# Designing a minibinder against a Prevotellaceae DUF4595 protein

An arginine set among acidic side chains is the most distinctive residue of this site on a DUF4595 domain-containing protein from Prevotellaceae. The surrounding surface is mostly β-strand, with several hydrophobic patches. Every structure here is computed, and every verdict on binding comes from a prediction rather than a measurement.

Target sequence: MKINRVFFTIIMLWYANCSFAQSFHDMLLENVKGSVKSITYKRSEGSEYVTFAKDGKIGKKDIFSPVYNKDGYLIKCKSLLLGHIGETTFIYKNNNVEISRTEIGGGLFTIHYIYNTDGTVYQEVQSLEKGNIKQTAIYTFKYHKFDSHGNWNTRTVYCGENSFFDHRVMTYWK

Starting binder: GRKFFRRLRRLIQYMSIDDLFELLLKAFQLVKQLEKSINDDDDDETVEEKKKIKKQLHLIIRFLMRKLFGFIGIDDDDDDE

Folding the sequences together gives this model.
Amino acid sequence: MKINRVFFTIIMLWYANCSFAQSFHDMLLENVKGSVKSITYKRSEGSEYVTFAKDGKIGKKDIFSPVYNKDGYLIKCKSLLLGHIGETTFIYKNNNVEISRTEIGGGLFTIHYIYNTDGTVYQEVQSLEKGNIKQTAIYTFKYHKFDSHGNWNTRTVYCGENSFFDHRVMTYWK
Amino acid sequence: GRKFFRRLRRLIQYMSIDDLFELLLKAFQLVKQLEKSINDDDDDETVEEKKKIKKQLHLIIRFLMRKLFGFIGIDDDDDDE
């Protein structure tokens, strides 16, 4: 009887410990924190819906051949983008995506992320290269409202003199 | 607005990858041409029209970048009715 109680207690502690750890960090790709289940984006140019499993893996049917490092960070994947196969690599710094690079159709798309001290994205420096042509755009973000989990709900996006308004709503696992 | 981007999404489904890159790079080029074309002698109405066109081009660029290079997400409002 006493041995059975000890085994039960050990099993319960092991389950509780496992329940607190996410195995994957794909939520960093969308700059969200916590046990996020879904994100609904409402942007000026259209809407988008993103999901995550409880273990932190992003739910997207067109992503395949993922490569994770030993700590559960996605460092490379392939995806089907408008009927074309692209390959994306990710570099992380300070527990955030620093650089993403997507190669598709002989072209290269690069995002360099610059962060505020609170972990939100301050700026995205985007470049598009194909052949001898390179084009760059710089987007700067200002955030207005945050949800109870510390994830932004509303922001203004600046590109030069122009601005756009972004809205997103997150749902969370229990 | 949304009707324009729904039609654009349908159009890009039929484009080759080379044509998609050409479209996107042309949009960037047009933004830069508009930036250079703003003249100190332009009246306020002309300046506002150029800024309005530039804003639309940036929305098109952002949309194309997400559709061509976005590997995350499913568009909720892009269902055809």

The binder has 81 residues, forming three helices and a tail. Each round mutates the parent sequence, meaning the best binder so far, and is compared with it.

## Round 1

With valine in place of Ile17 and methionine in place of Phe71, predicted affinity is essentially unchanged. On helix 2, the smaller valine keeps the target's His84 but loses Ile104 and Gly105. In the tail, methionine trades the target's Leu29, Cys77 and Phe90 for Ser79, while still touching Ile63 and Thr88. The parent sequence stays.

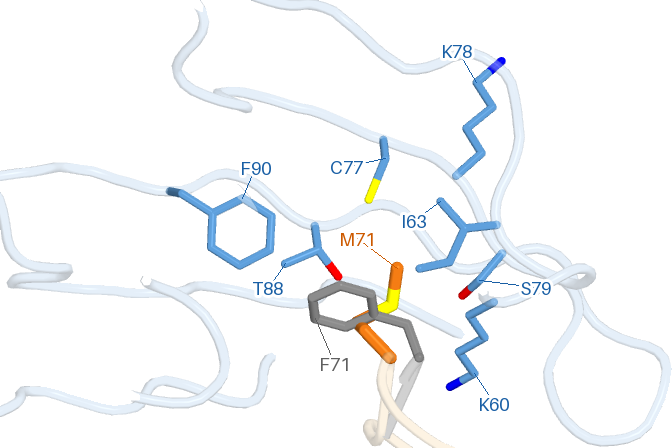
Methionine in place of Phe71 near target Lys60, Ile63 and Thr88, with the old side chain gray, the new one orange and target residues blue. In every panel, a dashed line is a polar contact in that particular model; the description keeps to bonds found in a majority of the models.

## Round 2

Asparagine in place of Gly73 leaves predicted binding about level. This tail residue now rests against the target's Tyr49 and bonds to its backbone, but the binder's Ile74 loses its own hydrogen bond there. One bond seems simply to replace another, and the mutation is dropped.

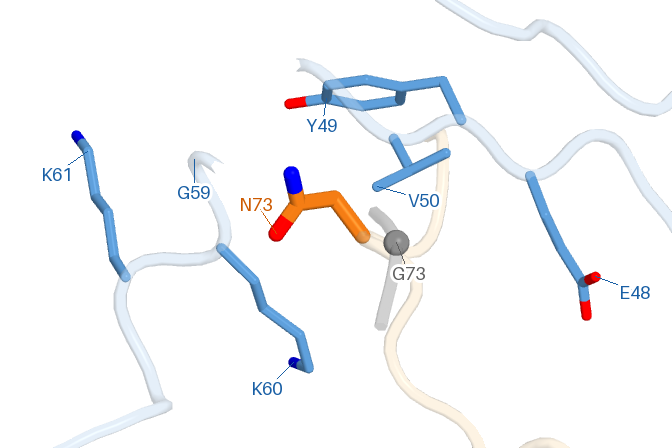
Asparagine in place of Gly73, beside target Glu48, Tyr49 and Val50.

## Round 3

Phenylalanine in place of Leu25 is predicted to boost binding. From helix 2, the ring keeps leucine's contacts with the target's Leu128, Ile133 and Gln135 and also reaches Lys130. It probably covers more of this patch, where even the polar residues offer hydrocarbon stems. This design becomes the parent sequence.

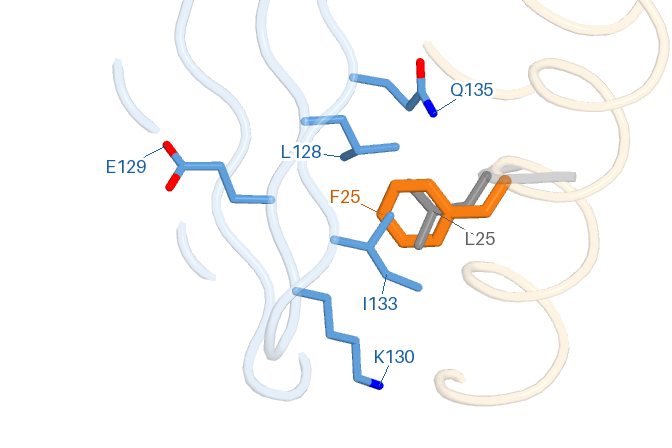
Phenylalanine in place of Leu25, with target Leu128, Lys130, Ile133 and Gln135.

## Round 4

Predicted affinity is lower with methionine in place of Ile61 and alanine in place of Arg66, both on helix 3. Position 61 hardly meets the target before or after. Arg66 lies against the target's Arg43 and forms salt bridges with Glu45 and Glu48, all of which alanine gives up. That loss may explain the decline, though neither mutation is tested alone. Both are discarded.

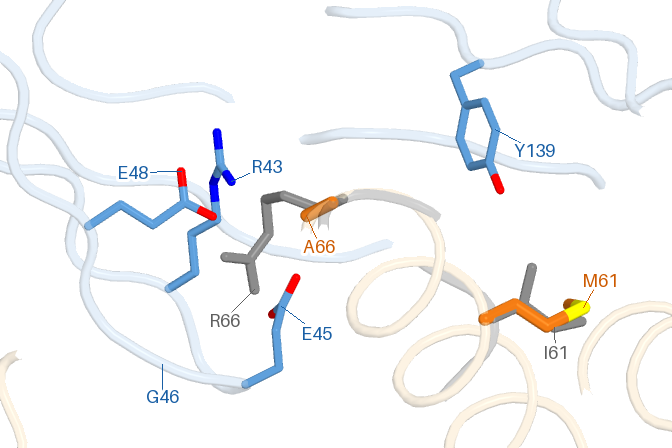
Alanine in place of Arg66 and methionine in place of Ile61, with target Arg43, Glu45, Glu48 and Tyr139.

## Round 5

Methionine in place of Ile17, together with leucine in place of Ile74, makes little difference to predicted affinity. Methionine reaches the same target residues as before: His84, Ile104 and Gly105. In the tail, leucine exchanges a backbone bond with the target's Tyr49 for contact with Glu48. Neither is kept.

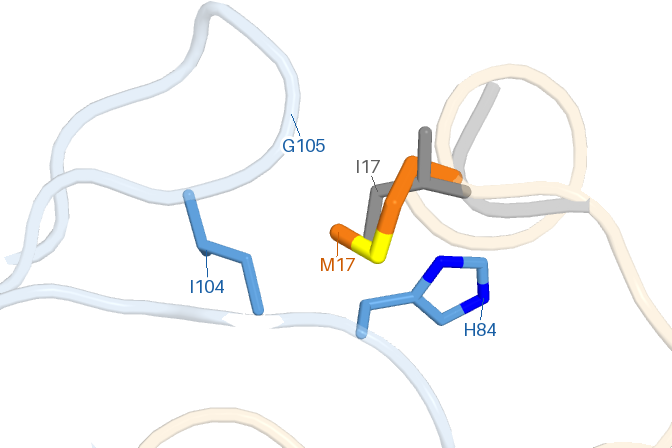
Methionine in place of Ile17, near target His84, Ile104 and Gly105.

## Round 6

Leucine in place of Ile17 has no clear effect on predicted binding. It holds the target's His84 and Ile104 but loses Gly105. Valine, methionine and leucine all appear acceptable here, suggesting a patch with little preference for shape. Ile17 remains.

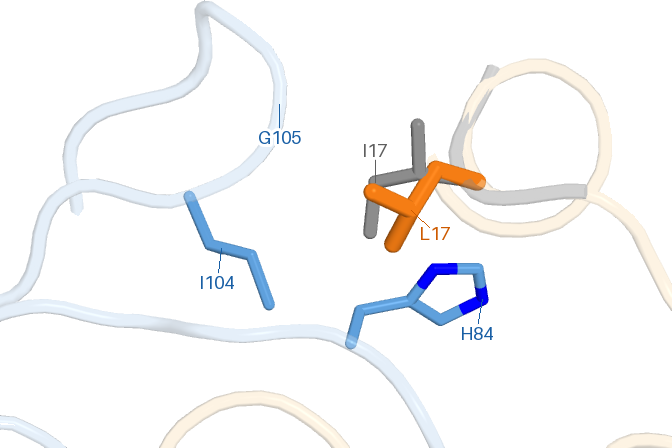
Leucine in place of Ile17, near target His84, Ile104 and Gly105.

## Round 7

Phenylalanine in place of Asp18 and aspartate in place of Phe71 are together predicted to diminish binding. On helix 2, position 18 forfeits its salt bridge with the target's Lys130. Asp71 leaves the hydrophobic patch around the target's Ile63 and Phe90 and ends up beside Glu48, a like charge. Either change could be costly, and the parent sequence stands.

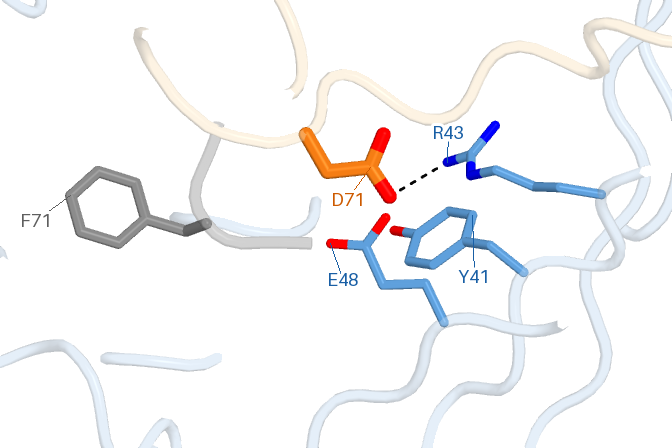
Aspartate in place of Phe71 near target Tyr41, Arg43 and Glu48, with the old binder laid onto the new pose.

## Round 8

With leucine in place of Phe21 and tyrosine in place of Leu59, predicted affinity is lower. On helix 2, Phe21 spans the target's Ile104, Gly107, Leu128 and Lys130, whereas leucine reaches only Lys130. On helix 3, tyrosine meets the target's Phe164 just as Leu59 does. The missing ring is the likelier cause, and the pair is set aside.

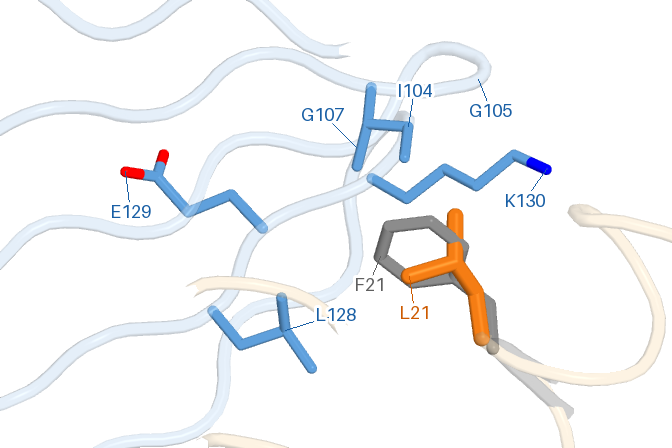
Leucine in place of Phe21, among target Ile104, Gly107, Leu128 and Lys130.

## Round 9

Pairing leucine in place of Phe21 with glutamine in place of Lys32 is predicted to diminish binding. Glutamine, on helix 2, preserves the hydrogen bond to the target's Gln135, while Leu21 again retains only Lys130. A similar result with two different partner mutations points toward position 21, without isolating it. The parent sequence is retained.

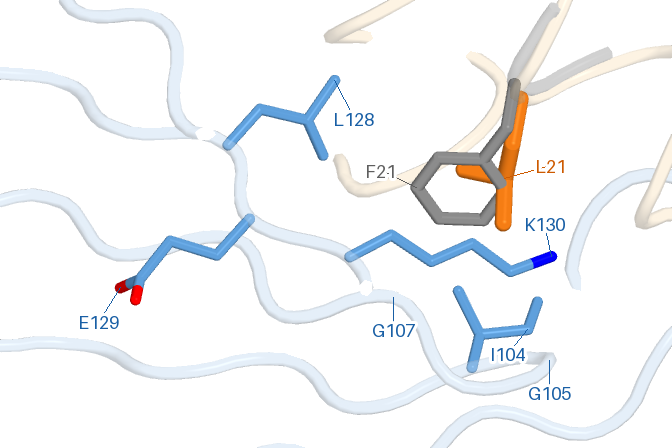
Leucine in place of Phe21, with target Ile104, Gly107, Leu128 and Lys130.

## Round 10

Predicted affinity holds roughly steady with leucine in place of Arg66 and tyrosine in place of Phe71. Leucine loses both salt bridges but still lies against the target's Arg43. Tyrosine leaves the hydrophobic patch and only grazes the target's Lys60. The contacts do not explain why this costs so little, but it cautions against blaming lost salt bridges alone for round 4. Neither mutation goes forward.

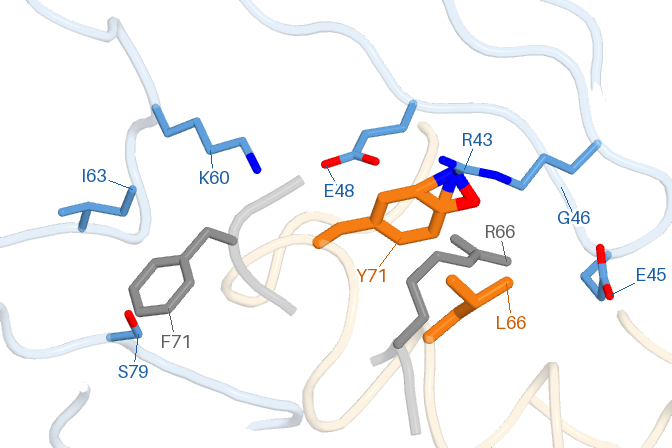
Tyrosine in place of Phe71 and leucine in place of Arg66, with target Arg43, Glu48, Lys60 and Ile63.

## Round 11

Alanine in place of Ile61 and methionine in place of Phe69 leave predicted binding much as it is. Position 61 stays clear of the target. At the end of helix 3, methionine keeps the target's Phe109 and adds Ile111, while losing Thr102, Ile104 and Leu128. A ring seems unnecessary here. The parent sequence stays.

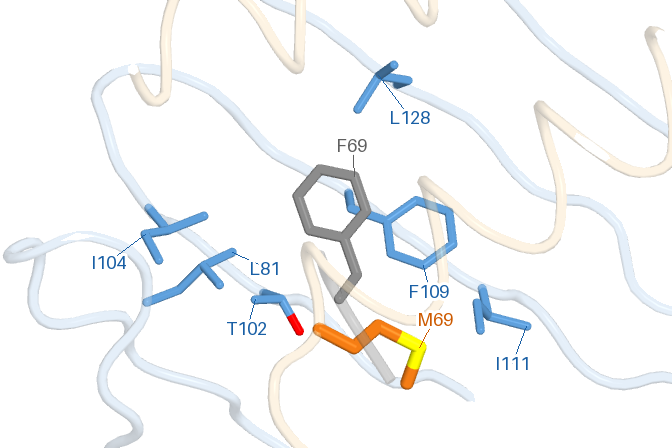
Methionine in place of Phe69, near target Ile104, Phe109, Ile111 and Leu128.

## Round 12

With isoleucine in place of Leu68 and serine in place of Phe69, predicted affinity is higher. Serine touches only the target's Phe109, and Ile68 edges toward Thr102, Phe109 and Leu128, which the old ring covered. The binder's Phe28 also gains contact with the target's Thr136 and Ala137. Removing bulk may let the helices settle more closely, though the credit belongs to the pair. Both enter the parent sequence.

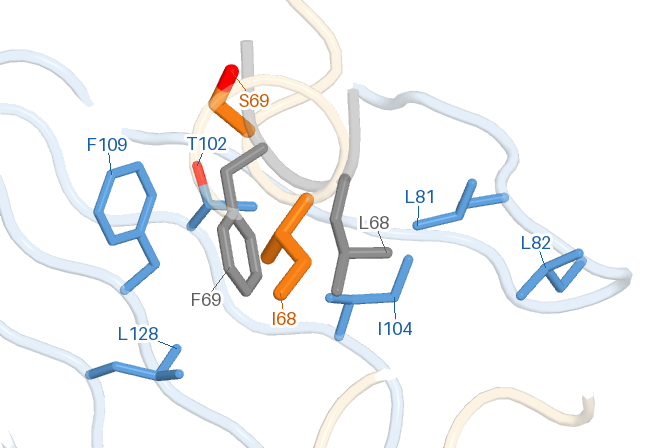
Serine in place of Phe69 and isoleucine in place of Leu68, with target Thr102, Ile104, Phe109 and Leu128.

## Round 13

Predicted affinity is far lower with glutamate in place of Arg62 and glutamate in place of Lys67, both on helix 3. Despite the nearby target residues Arg43 and Arg155, Arg62 forms salt bridges with Glu45 and Asp166 and rests on Tyr139. Glutamate loses those bridges and brings negative charge toward the same acids. Position 67 only brushes the target's Leu81 either way, so position 62 is the stronger suspect. Both are rejected.

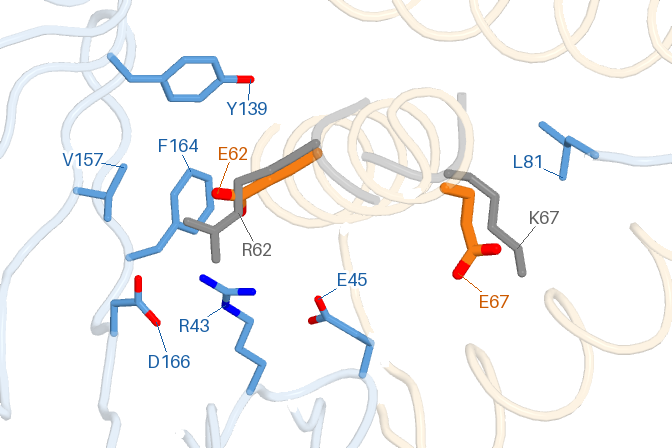
Glutamate in place of both Arg62 and Lys67, with target Glu45, Leu81, Tyr139 and Asp166.

## Round 14

Arginine in place of Glu35, combined with glutamate in place of Asp75, is predicted to boost binding. Position 35, on helix 2, has no lasting target contact in either form, and Glu75 in the tail only skims the target's Ser47 and Glu48. Elsewhere, the binder's Asp76 gains a backbone bond with the target's Ser47, and Ile68 settles onto target Leu128. The mutated residues' own contacts do not explain the gain. Both are carried forward.

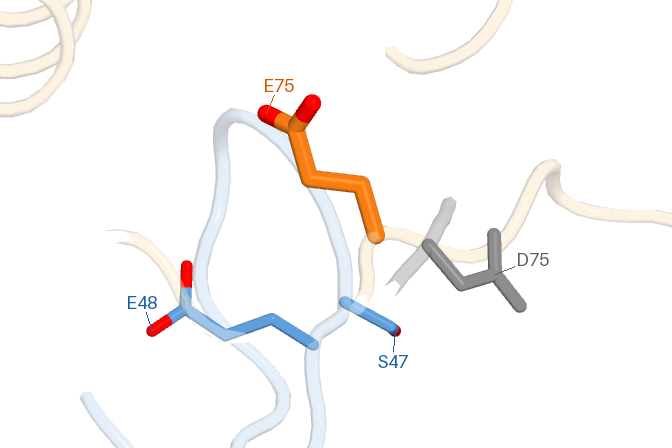
Glutamate in place of Asp75, beside target Ser47 and Glu48.

## Round 15

Little changes in predicted affinity with lysine in place of Arg2 and glutamine in place of His58. On helix 1, lysine makes only glancing contact where arginine has no steady partner. On helix 3, glutamine keeps the target's Cys159, Asn162 and Phe164 and adds a hydrogen bond to Asn162, perhaps worth little in competition with water. The parent sequence is unchanged.

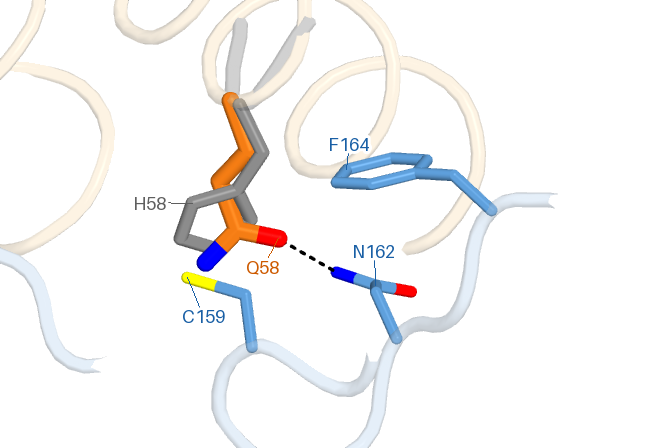
Glutamine in place of His58, with target Cys159, Asn162 and Phe164.

## Round 16

Phenylalanine in place of Lys55 and glutamine in place of His58 give about the same predicted binding. Both helix 3 positions still touch the target's Asn162 and Phe164, although position 55 loses its hydrogen bond to the Ser163 backbone and position 58 loses Cys159. This patch appears to accept varied side chains. Neither is adopted.

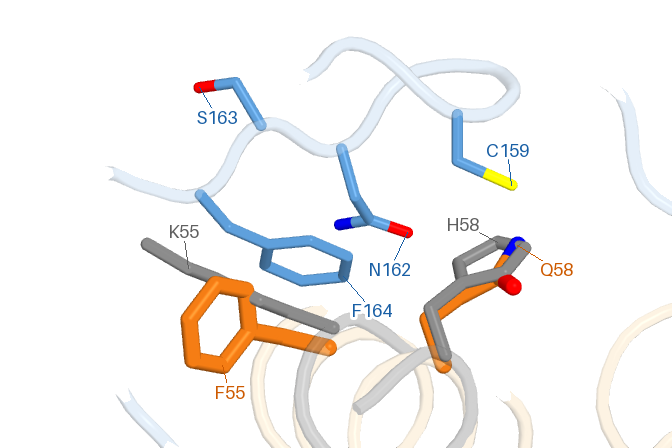
Glutamine in place of His58 and phenylalanine in place of Lys55, with target Cys159, Asn162, Ser163 and Phe164.

## What the target wants

The best design comes from round 14 and differs from the start by carrying Phe25, Arg35, Ile68, Ser69 and Glu75. Its predicted affinity is far higher than the starting binder's, and its interface is modelled with confidence.

Final binder: GRKFFRRLRRLIQYMSIDDLFELLFKAFQLVKQLRKSINDDDDDETVEEKKKIKKQLHLIIRFLMRKISGFIGIEDDDDDE

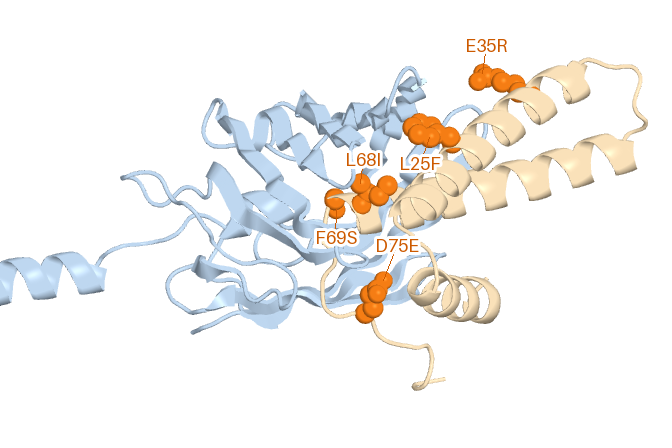
The final complex, with the target pale blue, the binder pale orange and side chains that differ from the start as orange spheres.

The predictions favor aromatic rings at binder positions 21 and 25, covering the target surface around Leu128 and Lys130, with Phe28 extending the contact to Ala137. They also favor arginine at 62, between the target's Glu45 and Asp166, and isoleucine at 68 paired with serine at 69, beside target Phe109. Arg35 and Glu75 help as a pair, for unclear reasons. The tail lies along the target's Ser47 to Tyr49 mainly through backbone hydrogen bonds.

Binder position 17 accepts several aliphatic side chains, 55 and 58 tolerate change, and 71 takes methionine or tyrosine as well as phenylalanine. The predictions argue against shrinking Phe21, putting an acid at 62 or 71, cutting Arg66 back to alanine, or removing the salt bridge from Asp18 to the target's Lys130, although each of these warnings rests on paired mutations.